Mutating a minibinder against an Alistipes GIN domain protein

The target was a putative auto-transporter adhesin head GIN domain-containing protein from Alistipes indistinctus, possibly just one domain of it: MKKLILLFSVVAAAAMTGFYAQGRPDAGAISAAGDRQMYRVTRFEGQPITGVSASVGFRVEVNESARTSVRVEIPAEWQDRLICEISPEGVVRLGIDTEGLRNFRGHDLTAVVNLGKVDVMKASTGAKITCNGSFTGGNAEISASTGGMVSGLTLTASGVGIKVSTGASVKDLHIVAGQVTAEGSTGASLSGAVFDASALSCKAGTGASLSMSHTGQSAALASNTGGSIRISGSTGSLTVNKSRTGGRVDTGNYKVDK

The starting design was a 93-residue minibinder: VDLDDFDPDDYEGDSLGAVVVALFLRTILKLAKRAPPKTVRLAAGEAVPAFGFFLDPEHRRELDRIYDDYRKSGDLDAFIAALKELLRKAKEQ

Structure prediction before any mutation:
């Protein structure tokens, strides 16, 4: 045929030699990536998206965009186990149904989520969410658990709740809000956080490590059970509670201006 | 041991069990660097069910036994060694 309209694929020509009998991709697209066949799909285009909840080793890139969408790329062998759902509130849930699997391999699970409003950002079970751009929200929740990670979120909101637990981490936040609450437990960490907030409340327990800078009017800091808080910046008033079970609060670089 | 040298992402291509055990081991190593012994033991106990939820029954039972020994003995070095052995077993699947 003189005119060929091809989907641009590095592997398409090589795949034509002995494998034409395999058929064609359908509603999603399947193509080779190294030694693995990949399933790619785009969902929720133009639907309101207000957050992401990722699990089971998903690597998610969240980009600031006026046009919302979710693009998923996973090994084709897991296609029928893909969890890619959206709640009535616009929260996208990404994961793999691992029920009954003994040979699940959690690499090459990726997604790109385009949104402008953030009310939920949650990473669990080794998932990693990396955020690019500046976002707005109402009352937002940012959380990571079971080895998950959320990083790079710049957010202007009415209020922001941050929860990290069970070996997870939240990194490189830049928050402008009326109030921020940050809680850490069970060996989790918060680092590289910059809070421009009228009120700050931080609690670190059970070996958690929370590090941040804050500028605002009030702060309440509590640490227990081997928790640690390190804070810099300035506030108008400060309350600090350390438990006798080894809580630490380091305010050496935190100015109280009354 | 330098806690920053252990990266669970190095296990990304392994079985789910190996990834989960690697994430748990990193949590323990991070705790050991910054928390007193009683805190490490308490936090490890809180973390076992959360990570164990994602293990098959055989690996979950082994994790439970490893933690129970640690809870009774207080021997962190033995705990870490047993976790490394569990990780090795999980990688071979």
């Amino acid at each position: 045929m003189k005119k060929l309209i091809l989907l641009f694929s590095v592997v398409a020509a090589a795949a034509m030699t002995g494998f034409y009998a395999q058929g064609r991709p359908d509603a999603g697209a399947i193509s080779a990536a190294g030694d693995r066949q990949m399933y790619r799909v785009t969902r929720f285009e133009g639907q309101p998206i207000t957050g992401v909840s990722a699990s089971v080793g998903f690597r998610v890139e969240v980009n600031e965009s006026a046009r919302t969408s979710v693009r998923v790329e996973i090994p084709a062998e897991w296609q029928d186990r893909l969890i890619c759902e959206i709640s009535p509130e616009g929260v996208v849930r990404l994961g793999i149904d691992t029920e009954g699997l003994r040979n699940f391999r959690g690499h090459d699970l990726t997604a790109v989520v385009n949104l402008g409003k953030v009310d939920v950002m949650k990473a669990s079970t080794g998932a990693k969410i990396t955020c690019n751009g500046s976002f707005t929200g109402g009352n937002a929740e940012i959380s990571a658990s079971t080895g998950g990670m959320v990083s790079g979120l710049t957010l202007t909101a009415s209020g922001v709740g941050i929860k990290v637990s069970t070996g997870a981490s939240v990194k490189d936040l830049h928050i402008v809000a009326g109030q921020v609450t940050a809680e850490g437990s069970t060996g989790a960490s918060l680092s590289g956080a910059v809070f421009d907030a009228s009120a700050l409340s931080c609690k670190a327990g059970t070996g958690a490590s929370l590090s941040m800078s804050h500028t605002g009017q009030s702060a309440a800091l509590a640490s227990n059970t081997g928790g640690s808080i390190r804070i810099s910046g300035s506030t108008g008033s400060l309350t600090v509670n350390k438990s006798r079970t080894g809580g630490r609060v380091d305010t050496g670089n935190y100015k109280v201006d009354k | 041991v330098d806690l920053d040298d252990f990266d669970p992402d190095d296990y990304e291509g392994d079985s789910l069990g190996a990834v989960v055990v690697a994430l748990f081991l990193r949590t323990i190593l991070k705790l050991a660097k910054r928390a007193p012994p009683k805190t490490v033991r308490l936090a490890a106990g809180e973390a076992v069910p959360a990570f164990g939820f994602f293990l098959d029954p055989e690996h979950r039972r082994e994790l439970d036994r490893i933690y129970d020994d640690y809870r009774k003995s207080g021997d962190l070095d033995a705990f870490i060694a047993a976790l490394k052995e569990l990780l090795r077993k999980a990688k071979e699947q």

The site was a row of target Thr-Gly loops, from Thr125-Gly126 to Thr225-Gly226, with a loop from Arg102 to His107 at one end. The binder laid its first two helices across this row. All structures and outcomes here came from computer prediction, with nothing measured at the bench. Each round mutated the best binder so far, called the template.

1. S15W+R34V. Binder Ser15 grazed target Phe104 and Arg105, while Arg34 hydrogen-bonded to the target backbone at Gly187, Ala188 and Gly207 and lay against Ser209. The pair was predicted to be harmless, with no real gain, and the template stayed. In a shifted pose, Trp15 met target Asn103 and Val34 met Arg248, so new contacts may have offset those lost.

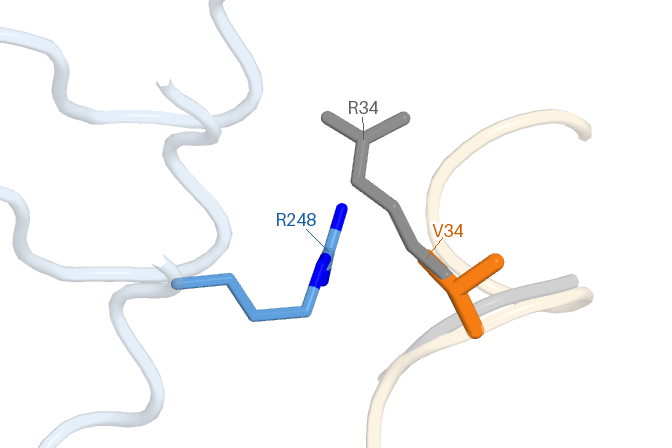
R34V near target Arg248, with the old binder laid onto the new pose; in the close-ups the old side chain is gray, the new one orange and target residues blue. Throughout, dashed lines are the polar contacts of just the one model drawn; the text follows the consensus of the predictions, so the two can differ.

2. L16E+L23Y+R34K. Binder Leu16 rested on target Thr98 and Phe104, making a backbone hydrogen bond with the latter. Leu23 covered target Gly147, and Arg34 held its backbone partners. This set was predicted to be very harmful and was dropped. No reliable pose emerged. A charge beside Phe104 or a bulky ring over Gly147 could have been responsible, but the mutations were not separated.

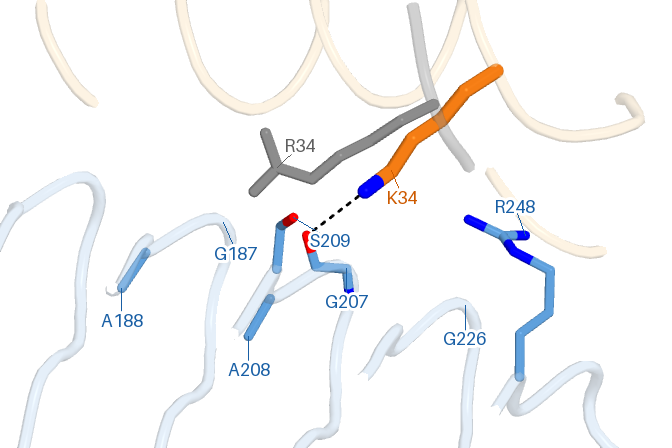
R34K with target Gly187, Ala188, Gly207, Ala208, Ser209, Gly226 and Arg248.

3. V19Q. Binder Val19, in the first helix, had no lasting contact with the target. Its replacement was predicted to be helpful and entered the template. Gln19 only brushed target Gly106, too little to explain the gain, although an amide might suit a partly exposed position near loop backbone.

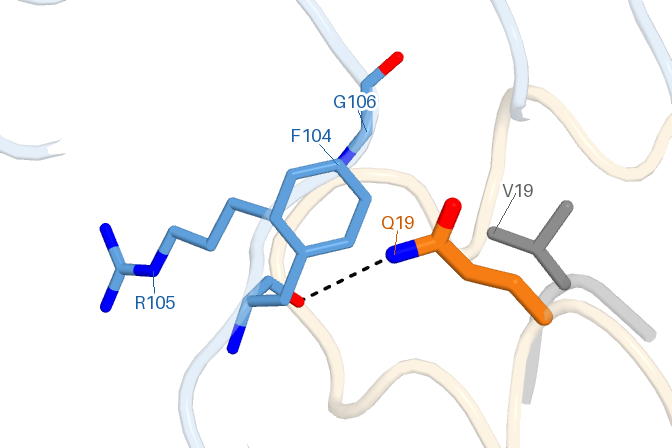
V19Q beside target Phe104, Arg105 and Gly106.

4. D9T+T27V+Q93M. In the new template, binder Asp9 formed a salt bridge with target Lys128, Thr27 sat on Gly167, and Gln93 just reached Arg102. The combination was predicted to be harmful and was set aside. The pose moved, bringing Val27 onto target Thr186 and Gly187 and Met93 against Arg102 and Asn103. Thr9 had no stable partner, and binder Glu12 lost its salt bridge to target Arg59. Losing these charge pairs may have outweighed the new contacts.

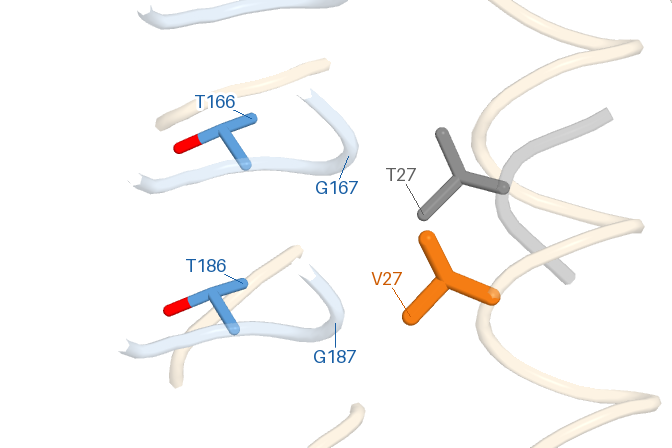
T27V with target Thr166, Gly167, Thr186 and Gly187.

5. E46S. From the second helix, binder Glu46 hydrogen-bonded to target Thr186 and Thr206 and leaned on the latter. Shortening it was predicted to be harmful, so glutamate stayed. Ser46 made no persistent contact, probably for lack of reach, and binder Arg34 also lost its bonds to target Gly187 and Gly207.

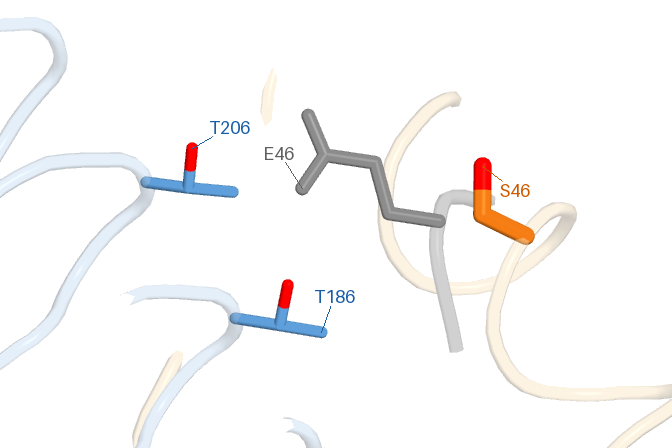
E46S opposite target Thr186 and Thr206.

6. L23A. Binder Leu23 lay over target Gly147. This single mutation was predicted to be severely harmful and was discarded. The complex no longer had a dependable pose. Glycine leaves the target backbone exposed, and leucine plausibly had the size and shape to cover it, though it may also have supported the binder's own fold.

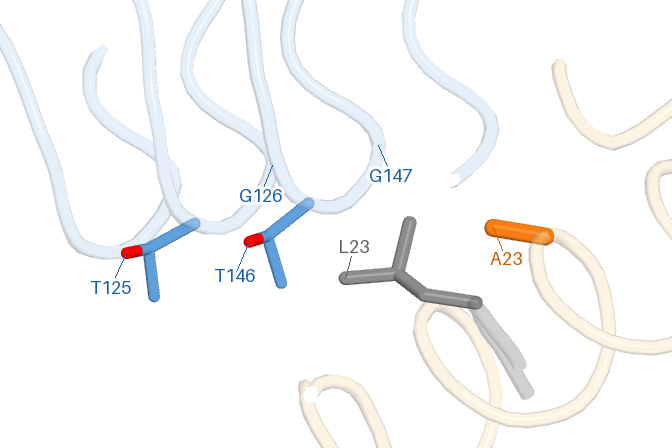
L23A with target Thr125, Gly126, Thr146 and Gly147.

7. A35K+R41K. Neither binder Ala35, in the loop after the first helix, nor Arg41, in the second helix, touched the target consistently. Together the mutations were predicted to be very helpful, and both were kept. Lys35 lay on target Gly207 and hydrogen-bonded to Ser209, Ser228 and the backbone of Ala208 and Gly226, while binder Arg34 gave up contacts in that area. Lys41 remained out of contact. The likelier source of the gain was therefore Lys35, whose ammonium group suits a cluster of oxygens, but it was not tried alone.

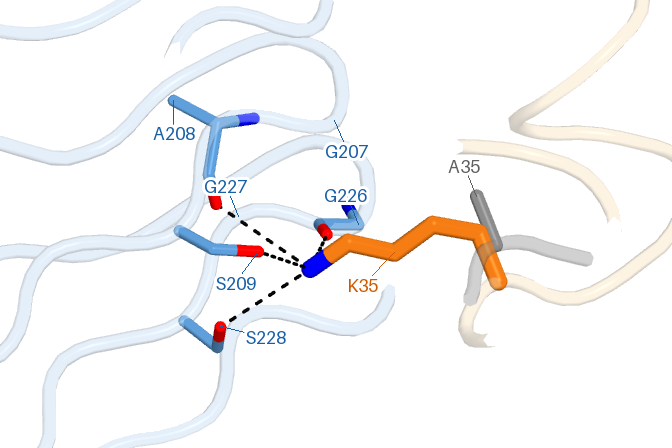
A35K among target Gly207, Ala208, Ser209, Gly226, Gly227 and Ser228.

8. V20M+K30R+R61A. Binder Val20 and Arg61 had no regular target partners, and Lys30 hydrogen-bonded to target Ser189. The trio was predicted to be helpful and joined the template. Met20 reached target Thr125, Arg30 only skimmed Ser189, and Ala61 stayed clear. Elsewhere, binder Ala50 met target Thr146 and Asp56 met Arg102, while Phe54 left Thr146. Methionine's longer nonpolar chain may have contributed, but the credit could not be divided.

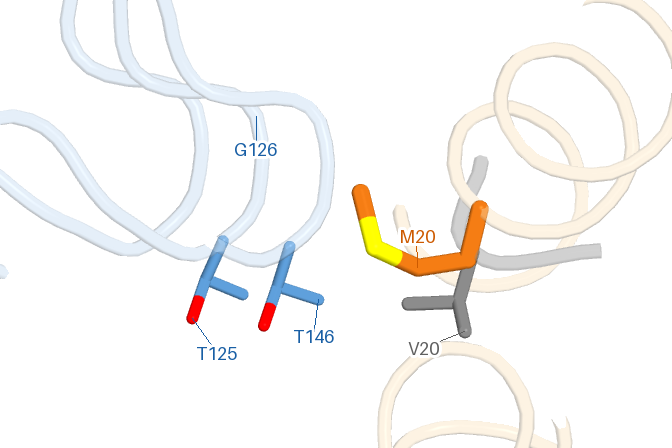
V20M with target Thr125, Gly126 and Thr146.

9. K35Y. Binder Lys35 sat on target Gly207 and bonded to Ala208, Ser209, Gly226 and Ser228. Tyrosine here was predicted to be harmful, and lysine remained. The ring packed against target Gly207, Gly226 and Ser228 and kept the bonds to Ala208 and Ser209, but not those to Gly226 and Ser228. Binder Thr39 also came off target Gly226. A neutral hydroxyl apparently could not satisfy these oxygens as well as an ammonium group.

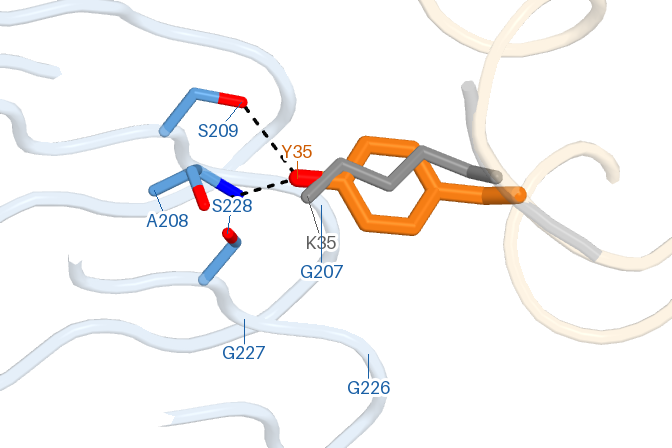
K35Y with target Gly207, Ala208, Ser209, Gly226, Gly227 and Ser228.

10. E46K. Binder Glu46 hydrogen-bonded to target Thr186 and rested on Thr206. Reversing its charge was predicted to be harmless, leaving the template unchanged. Lys46 lost the bond but still lay against Thr206. Taken with the serine result, this suggested that length mattered more than charge.

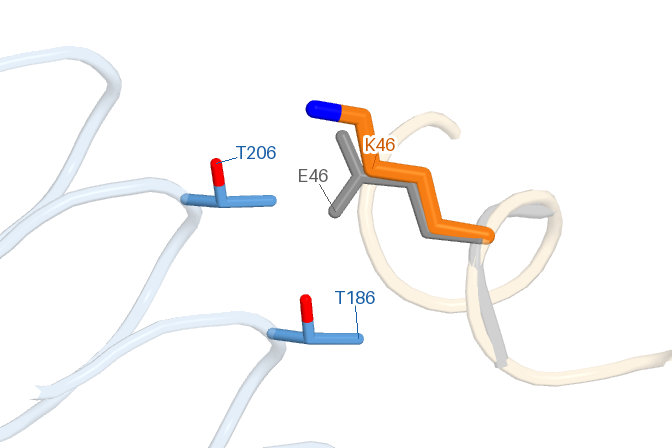
E46K beside target Thr186 and Thr206.

11. T39V. Binder Thr39, in the second helix, touched target Gly226. The swap was predicted to be harmless but brought no advantage and was not kept. Valine, of nearly the same shape, made the same contact, so the hydroxyl seemed dispensable.

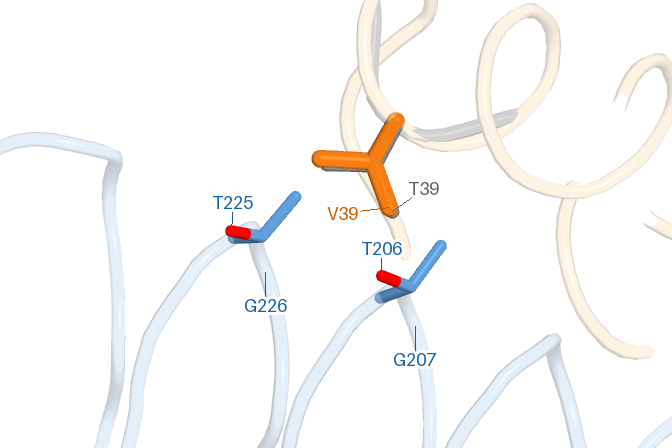
T39V with target Thr206, Gly207, Thr225 and Gly226.

12. D9E+L16F+G17P. Binder Asp9 paired with target Lys128, Leu16 packed against Val56 and Phe104, and Gly17 had no settled contact. These changes were predicted to be harmless overall, and the template stood. Glu9 preserved the salt bridge, Phe16 kept the backbone bond to target Phe104 while extending to Gly106 and Thr125, and Pro17 grazed Phe104. Lost contacts at binder Leu23, Leu42 and Asp56 may have cancelled any gain.

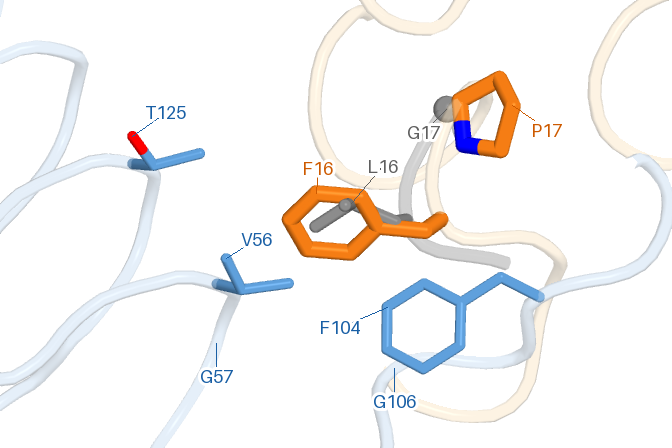
L16F and G17P with target Val56, Gly57, Phe104, Gly106 and Thr125.

13. A47M+D56E. Binder Ala47 lightly touched target Thr166 and Thr186, while Asp56 formed a salt bridge with Arg102 and bonded to the Asn103 backbone. Predicted to be harmless but no better, the pair was not adopted. Glu56 reproduced the aspartate's interactions. Met47 packed on target Thr166, perhaps balancing contacts lost at binder Leu16 and Leu23.

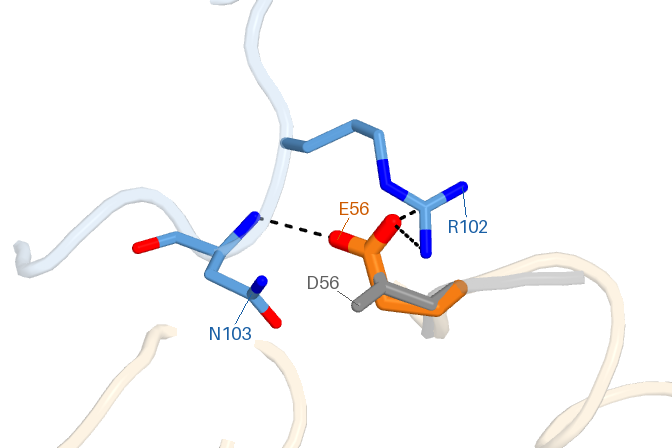
D56E beside target Arg102 and Asn103.

14. D9E+M20Y+L23K. Binder Asp9, Met20 and Leu23 contacted target Lys128, Thr125 and Gly147, respectively. This combination was predicted to be strongly harmful and was rejected. Tyr20 packed on target Thr125 and Thr146 and bonded to nearby backbone, but Glu9 lost the salt bridge and Lys23 scarcely reached Gly126 and Gly147. Binder Thr27 and Phe51 lost contacts too. Given the alanine result, removing Leu23 was the leading suspect, though Tyr20 could also have contributed.

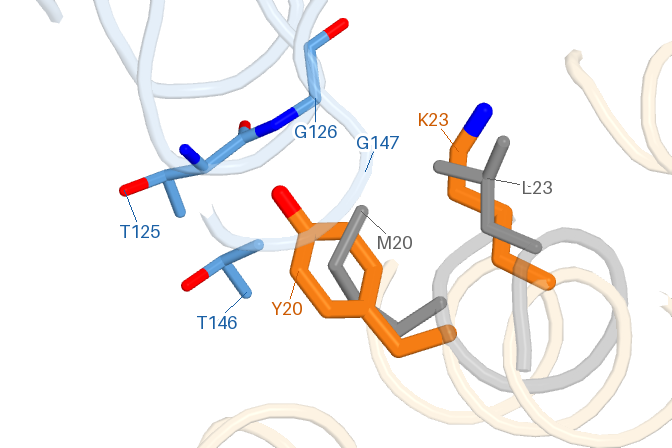
M20Y and L23K with target Thr125, Gly126, Thr146 and Gly147.

15. D9Y+S15W. Binder Asp9 held target Lys128, and Ser15 lay against Asn103 and Arg105. The pair was predicted to be very harmful, so the template was retained. The pose shifted, with Tyr9 on target Gly147 and Met149, Trp15 on Asn103, and binder Leu16 separated from target Phe104. S15W had been tolerated in round 1, which pointed toward the loss of Asp9, although the template and accompanying mutation differed.

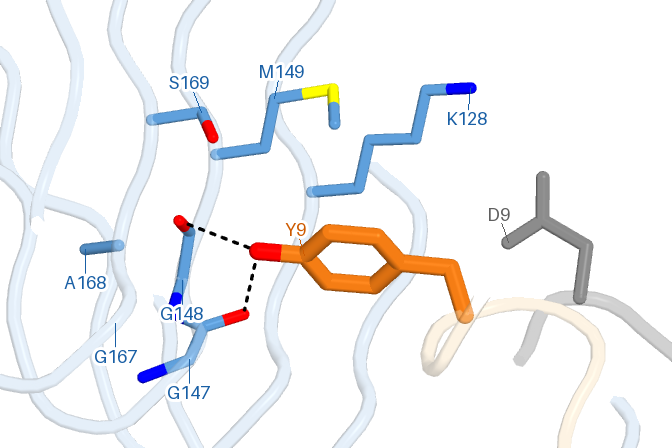
D9Y with target Lys128, Gly147, Gly148, Met149, Gly167, Ala168 and Ser169.

The best design was the template from round 8, carrying V19Q+V20M+K30R+A35K+R41K+R61A. It had a confidently modelled interface and was predicted to be far better than the start: VDLDDFDPDDYEGDSLGAQMVALFLRTILRLAKRKPPKTVKLAAGEAVPAFGFFLDPEHRAELDRIYDDYRKSGDLDAFIAALKELLRKAKEQ

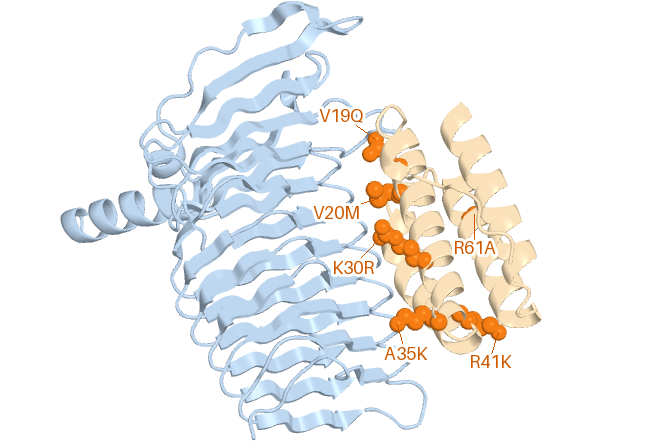
The final complex, with the target pale blue, the binder pale orange and side chains that differ from the start as orange spheres.

For this target, the predictions favored close packing along the Thr-Gly loops with polar anchors at both ends. The clearest preferences in the binder were leucine at 23 over target Gly147, lysine at 35 among the oxygens around target Ser209 and Ser228, and a long side chain of either charge at 46 against target Thr206. Glutamine was preferred to valine at 19, for uncertain reasons.

Evidence from combined mutations favored a hydrophobic residue at binder position 16 beside target Phe104, methionine at 20 on Thr125, and acids at 9 and 56 facing Lys128 and Arg102. Position 39 accepted threonine or valine. The predictions argued against shrinking positions 23 or 46 and putting tyrosine at 35, and less directly against lysine or tyrosine at 23 and removing the acid at 9.